# Nanobody design against a NUDIX domain-containing protein

The target is a NUDIX domain-containing protein from the Terrabacteria group.

Target sequence: MEVRFYDSVPDEKLRFAVVIARHAGRWVFCRHRARDTWEAPGGHREPGEAVETTARRELHEETGAEEYALRPVCAYSVTGMDGAGEESFGMLYAAEIERFGALPPLEIERILLAYEPPGPWTYPEVHPKLMAKAAELFP

Starting nanobody, numbered sequentially along the chain: DVQLQASGGGSVQAGGSLRLSCVASQNVKDFGLLGWYRQVPGSQRERVALINGDDITYAGSVEGRFTISRDNAKNSIYLQMNNLKPEDSAVYYCRAFSFGDYWGQGTQVTVSS

The two are predicted to dock like this:
Amino acid sequence: MEVRFYDSVPDEKLRFAVVIARHAGRWVFCRHRARDTWEAPGGHREPGEAVETTARRELHEETGAEEYALRPVCAYSVTGMDGAGEESFGMLYAAEIERFGALPPLEIERILLAYEPPGPWTYPEVHPKLMAKAAELFP
Amino acid sequence: DVQLQASGGGSVQAGGSLRLSCVASQNVKDFGLLGWYRQVPGSQRERVALINGDDITYAGSVEGRFTISRDNAKNSIYLQMNNLKPEDSAVYYCRAFSFGDYWGQGTQVTVSS
């Protein structure tokens, strides 16, 4: 897999959003009920949805975040994510979470707050690069 | 660094009104969380009103009496306080939160019975 960053990408190409989130100096990760791996909050854009709305919806659904600041970092692409070599585009966001509510009872089993990235990652060739890029926005 | 300057506090009789203002040194539209908090001596600051993206929330004790707003052109946040009660007496602080946590210096509100 290869990750590339862009200043801008036409909106119609953006298929998903990923949110690199932090709370009280700790990074926020989520674990899907069907997996033994960790990932950043995020997901696919729904039809007719603005990509920022995707980021806010997925952040809430996957972490329970209720009060937070959200800021776009940049667009990015991943090549080879589905094994076909096709390039897919998403929008990378950073979030500073002030307060969590209850974790919605959806796909995510639980969240982790950690000073260092946990292992194993669902996408070990992608998530570390996204974290490094977004980390530039955090103090 | 972002600087916030709060003003508009003062003394008023119960049932009266005040409008607090907070002027930011940078665009308030760039902050994801904007709000007003208050504090009485010896207590923690409590949230009064919050703008979180497009959502506005109020503490239950002020709902229906207080209105938070912002004016992006003036880089300002406001708190309209109506039907004031003695228990509303406190130092009021504006806050901007976005990859940094910024607080105004506070403005005293005193409500006499």

All structures and binding outcomes here come from a model, and none has been measured.

## Step 1: L33→V and S98→K

With L33→V in CDR1 and S98→K in CDR3, computed binding goes down from the starting design, our initial baseline. The nanobody's L33 rests against target E67 and Y68, while its S98 only grazes target A69. The variant cannot be placed reliably. Valine shortens the reach, and lysine adds a long positive side chain, but their effects cannot be separated. Neither is kept.

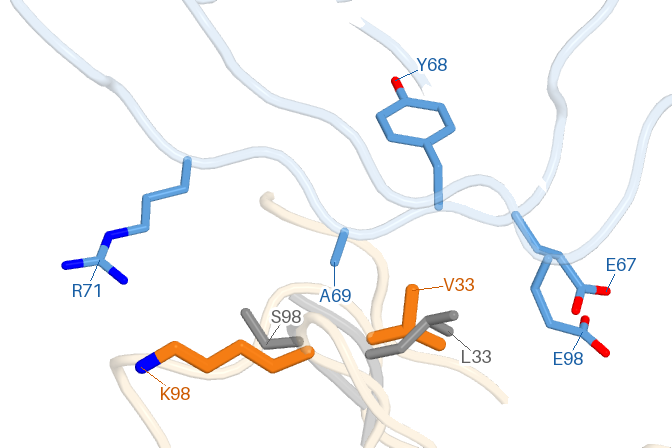
L33→V and S98→K near target E67, Y68, A69 and R71, with old side chains gray, new ones orange and target residues blue. In every panel, a dashed line is a polar contact in that particular model; the text counts only contacts that most of the models share.

## Step 2: R95→K and F99→I

The CDR3 mutations R95→K and F99→I lower computed binding. In the baseline, nanobody R95 forms a salt bridge with target E98, and F99 nestles among target R71, A94, A95, E96 and F138. Lysine keeps the charge but loses arginine's forked tip, while isoleucine gives up the aromatic ring. No dependable complex emerges, and either change could be responsible.

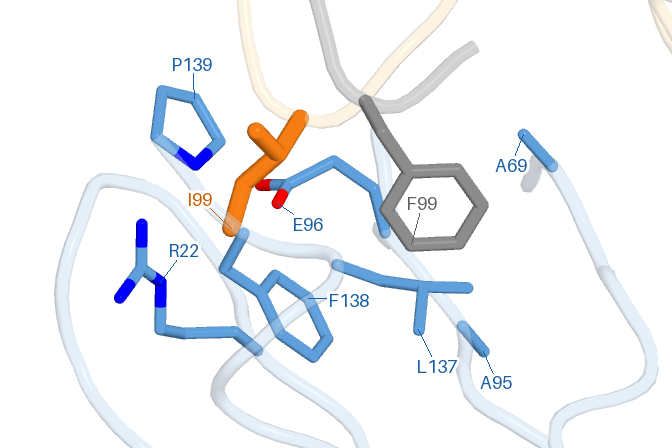
F99→I, laid onto the earlier pose, near target A95, E96, L137 and F138.

## Step 3: F97→P

Computed binding falls with F97→P in CDR3. The original ring lies against target E96 and E98, and the model finds no convincing fit without it. Proline offers less surface and restricts the backbone, so it may both remove contact and distort the loop. F97 stays.

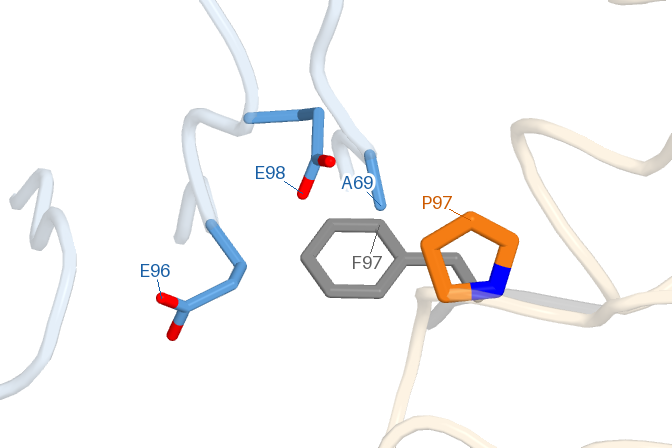
F97→P, laid onto the earlier pose, beside target A69, E96 and E98.

## Step 4: F99→I

On its own, F99→I reduces computed binding. The phenylalanine's contacts with target R71, A94, A95, E96 and F138 give way to an uncertain placement. Isoleucine is also hydrophobic, so shape probably matters here. This mutation could account for the decline in step 2, leaving the effect of R95→K unknown.

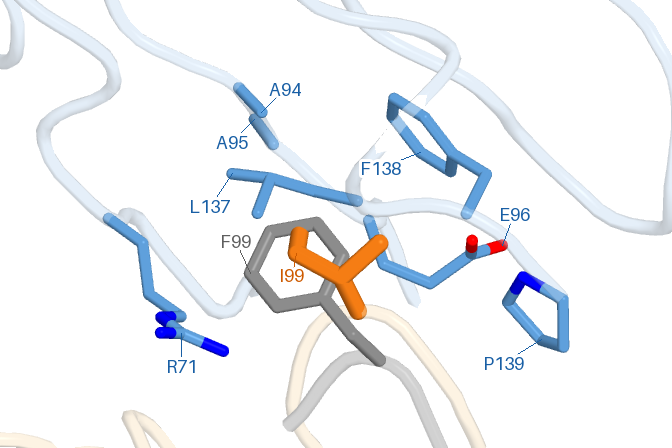
F99→I among target R71, A94, A95, E96 and F138.

## Step 5: L33→A and F99→Q

Pairing L33→A with F99→Q sends computed binding down, and the complex is poorly defined. Alanine removes most of the side chain that meets target E67 and Y68. Glutamine offers a polar amide to the partly hydrophobic patch around target A94, A95 and F138. Both are plausible costs, and the starting design remains the baseline.

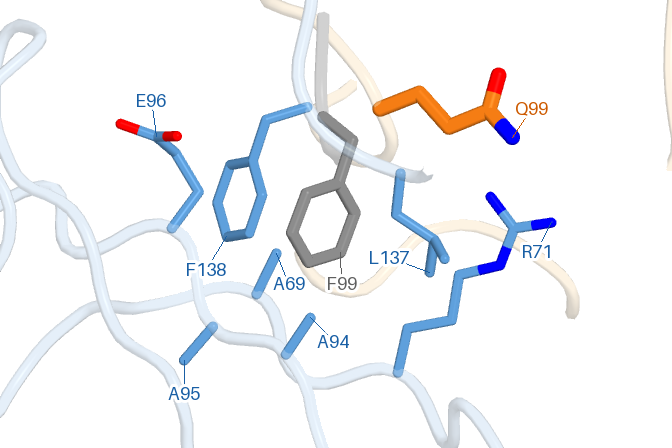
F99→Q, laid onto the earlier pose, near target R71, A94, A95 and F138.

## Step 6: G32→E and F99→L

With G32→E in CDR1 and F99→L, computed binding goes up sharply. Glycine only brushes target Y68 and A69, whereas glutamate settles against A69. Leucine keeps the contacts with target R71, A94, A95 and F138, trading E96 for L137.

The rest of the interface adjusts. Nanobody D30 gains a backbone hydrogen bond to target R71, L33 reaches target E98, and framework R47 forms a salt bridge with that same glutamate. Meanwhile, L33 leaves target Y68, L50 loosens from target E67, and N52 loses its hydrogen bond to the backbone of target E66. The gain cannot be assigned to one mutation, and both enter the baseline.

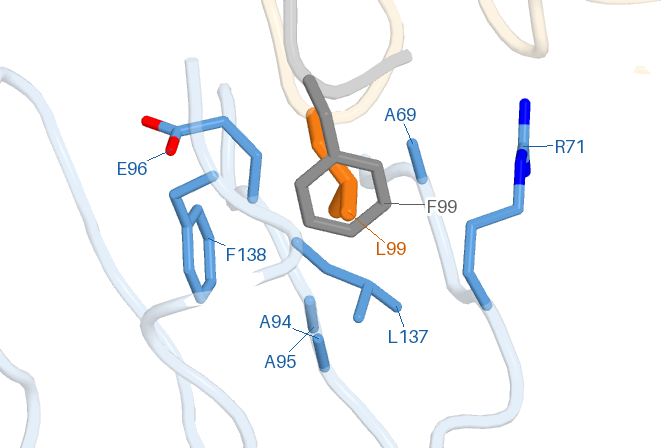
F99→L among target R71, A94, A95, L137 and F138.

## Step 7: F31→L and L99→A

Computed binding drops steeply with F31→L in CDR1 and L99→A, and the nanobody adopts a different pose. F31 has only a marginal contact with target R71, and L31 has no lasting contact at all. A99 leaves the patch around target F138 and merely skims target E116 and P117. A methyl group is probably too small to anchor CDR3, though F31→L may contribute. Both are discarded.

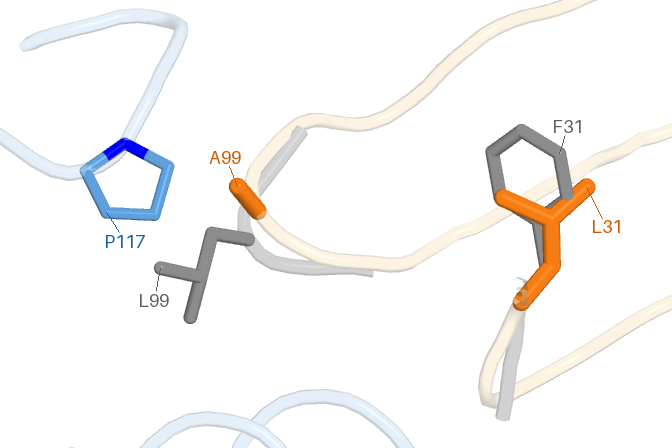
L99→A and F31→L, with the old binder laid onto the new pose and target P117 drawn.

## Step 8: D30→Y and N52→F

Combining D30→Y in CDR1 with N52→F in CDR2 brings a large fall in computed binding. In the baseline, D30 makes its backbone hydrogen bond to target R71, and N52 sits at the fringe of target E66 and E67. Two small polar residues become bulky rings, and the model cannot settle on a complex. Which ring is at fault is unclear, and neither is retained.

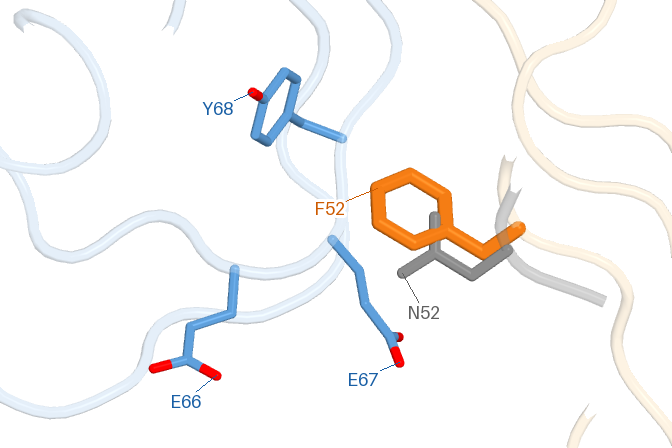
N52→F beside target E66, E67 and Y68.

## Step 9: N52→Y and L99→F

N52→Y together with L99→F raises computed binding. Where asparagine hardly reaches the target, tyrosine lies against E67 and hydrogen-bonds to the backbone of E66 and Y68. Its ring and hydroxyl seem well suited to this exposed strand. The restored F99 meets target A69, R71, A94, A95, E96 and F138, though not L137.

Nanobody S98 gains a hydrogen bond to target R71 as D30 loses its own. Both mutations carry forward with shared credit, so the baseline now differs from the start only by E32 and Y52.

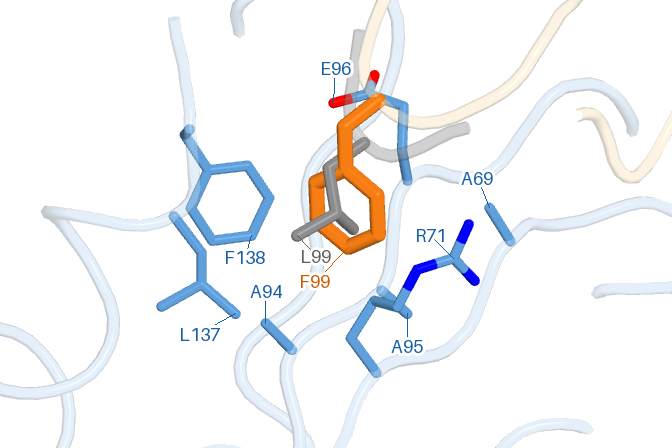
L99→F among target A69, R71, A94, A95, E96 and F138.

## Step 10: Y52→F and F97→E

When Y52→F accompanies F97→E, computed binding goes far down and no trustworthy arrangement appears. Removing the tyrosine hydroxyl takes away that side chain's ability to hydrogen-bond to the target backbone at E66 and Y68. The new glutamate would sit beside target E96 and E98, inviting repulsion where a ring had fitted. Either could explain the loss, and the baseline holds.

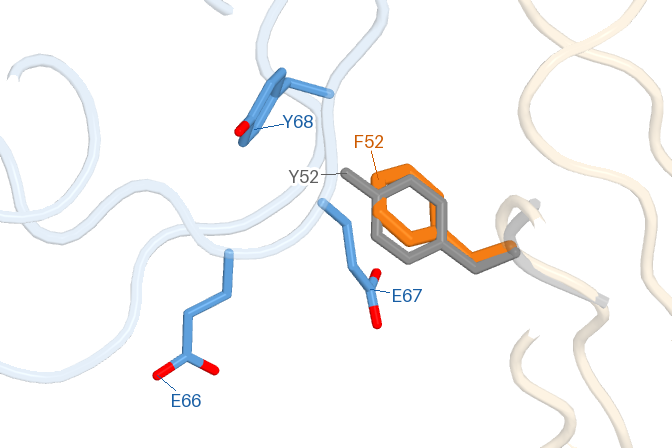
Y52→F, laid onto the earlier pose, beside target E66, E67 and Y68.

## Step 11: E32→D

Computed binding goes up with E32→D. The glutamate touches target Y68 and A69, while aspartate keeps A69 and forms a salt bridge with target R71. The charge is unchanged, so the shorter side chain probably positions its carboxylate better. Nanobody D30 also regains its backbone hydrogen bond to R71, and S98 loses its bond to that arginine. D32 joins the baseline.

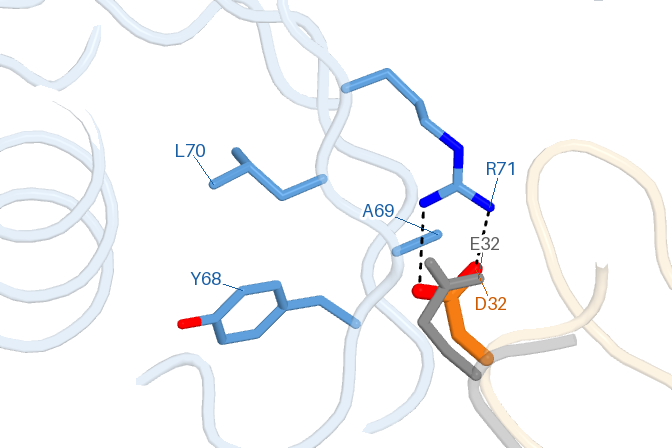
E32→D beside target Y68, A69, L70 and R71.

## Step 12: F99→M

F99→M cuts computed binding substantially. In the current baseline, the ring contacts target A69, R71, A94, A95, E96, L137 and F138. With methionine, the nanobody's position becomes uncertain. A slender, flexible chain may fill this broad patch less well than phenylalanine or the forked end of leucine. F99 is retained.

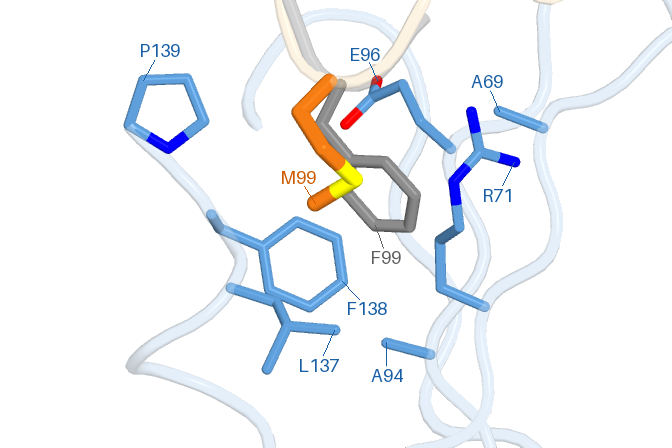
F99→M, laid onto the earlier pose, near target R71, A94, L137 and F138.

## Step 13: Y52→H

With Y52→H, computed binding declines. Histidine still lies against target E67 but loses the hydrogen bonds to the backbone of E66 and Y68. Elsewhere, nanobody L50 gains contact with E67 and F99 slips from target L137. This single mutation suggests that a ring alone is not enough and that tyrosine's longer polar reach matters. Y52 stays.

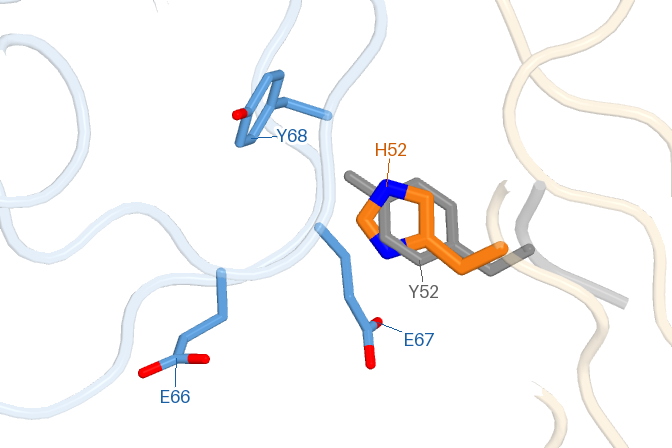
Y52→H beside target E66, E67 and Y68.

## Step 14: D32→Y

A large decrease in computed binding follows D32→Y. Aspartate touches target A69 and pairs with target R71, whereas the tyrosine variant yields no credible complex. Tyrosine cannot form the salt bridge. Since uncharged glycine permits a complex in the starting design, the ring's bulk may also be a problem. The baseline keeps D32.

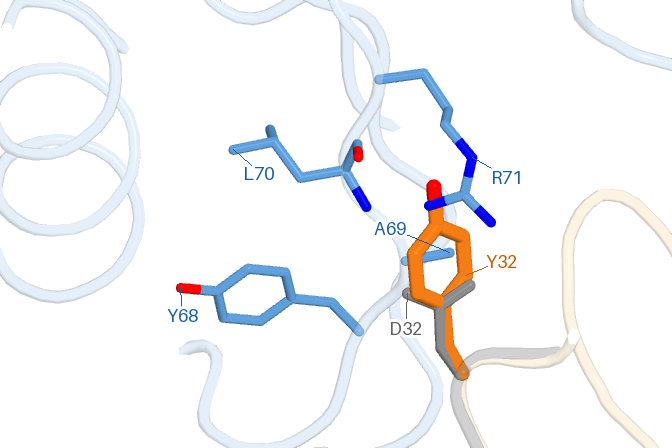
D32→Y, laid onto the earlier pose, beside target Y68, A69 and R71.

## Step 15: F99→V

Computed binding goes down markedly with F99→V, and the model cannot locate the nanobody with any certainty. Valine is probably too short to span the surface from target A69 and R71 to L137 and F138. Like isoleucine, it also branches next to the backbone, which may suit this site poorly. The mutation is dropped.

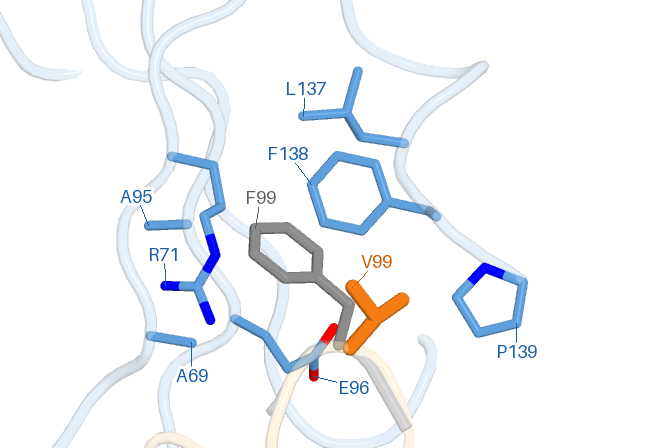
F99→V, laid onto the earlier pose, near target A69, R71, L137 and F138.

## Step 16: L50→F and Y52→K

The CDR2 pair L50→F and Y52→K lowers computed binding by a wide margin. Position 50 only grazes target E67 with either side chain. K52 keeps a hydrogen bond to the backbone of target E66 but loses the bond to Y68 and the close contact with E67. Despite the nearby acids, it forms no salt bridge. The lost tyrosine contacts are a likely cause, although L50→F is not tested alone. Neither mutation is kept.

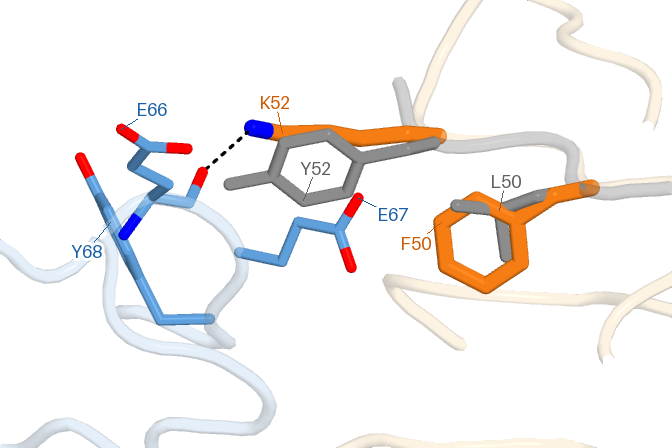
Y52→K and L50→F beside target E66, E67 and Y68.

## Step 17: F99→Y

F99→Y produces a steep drop in computed binding. The phenylalanine's close fit around target A94, A95, L137 and F138 is replaced by an unresolved interface. The only addition is a hydroxyl, which may crowd the site or be buried without a hydrogen-bonding partner. F99 remains.

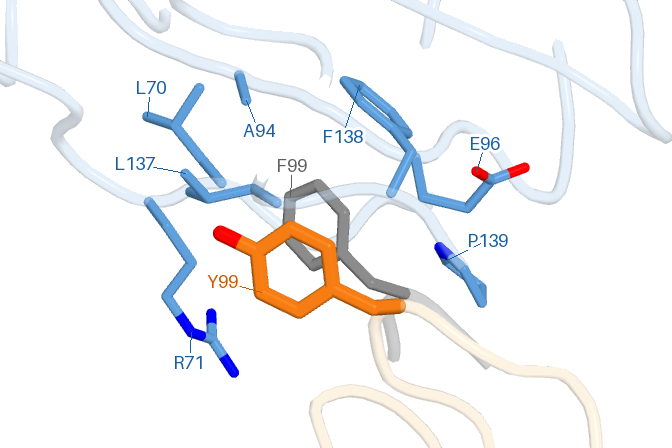
F99→Y, laid onto the earlier pose, near target R71, A94, L137 and F138.

## What this target wants from a binder

The best design is the baseline from step 11, which differs from the start by G32→D and N52→Y. Its computed binding is far higher, and its interface is predicted with confidence.

Final sequence: DVQLQASGGGSVQAGGSLRLSCVASQNVKDFDLLGWYRQVPGSQRERVALIYGDDITYAGSVEGRFTISRDNAKNSIYLQMNNLKPEDSAVYYCRAFSFGDYWGQGTQVTVSS

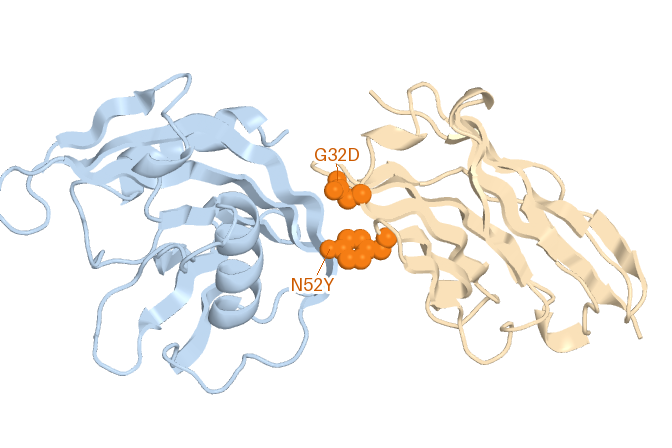
The final complex, with the target pale blue, the nanobody pale orange and side chains that differ from the start as orange spheres.

The predictions favor phenylalanine at nanobody position 99, seated among target A69, R71, A94, A95, E96, L137 and F138. Leucine also occupies this patch in an improved double mutant, but isoleucine, valine, methionine and tyrosine each lower computed binding.

Along the target's E66–R71 strand, they favor well-placed polar groups. Position 32 does best with a short acid that pairs with target R71, alongside the backbone hydrogen bond from nanobody D30. Position 52 does best with tyrosine, which covers target E67 and bonds to the backbone on either side.

The other contacts are worth preserving, although only F97 is tested alone. Nanobody F97 lies over target E96 and E98, while L33 supplies a hydrophobic side chain against target E67 and E98. Nanobody R95 forms a salt bridge with target E98, and R47 pairs with both E67 and E98 despite the nearby positive charge of target R99.

The predictions argue against bulk at position 32, proline at 97, and small, polar or β-branched side chains at 99. An acid at 97 and replacements for Y52 that give up its backbone hydrogen bonds also look unpromising, though some of that evidence comes from paired mutations.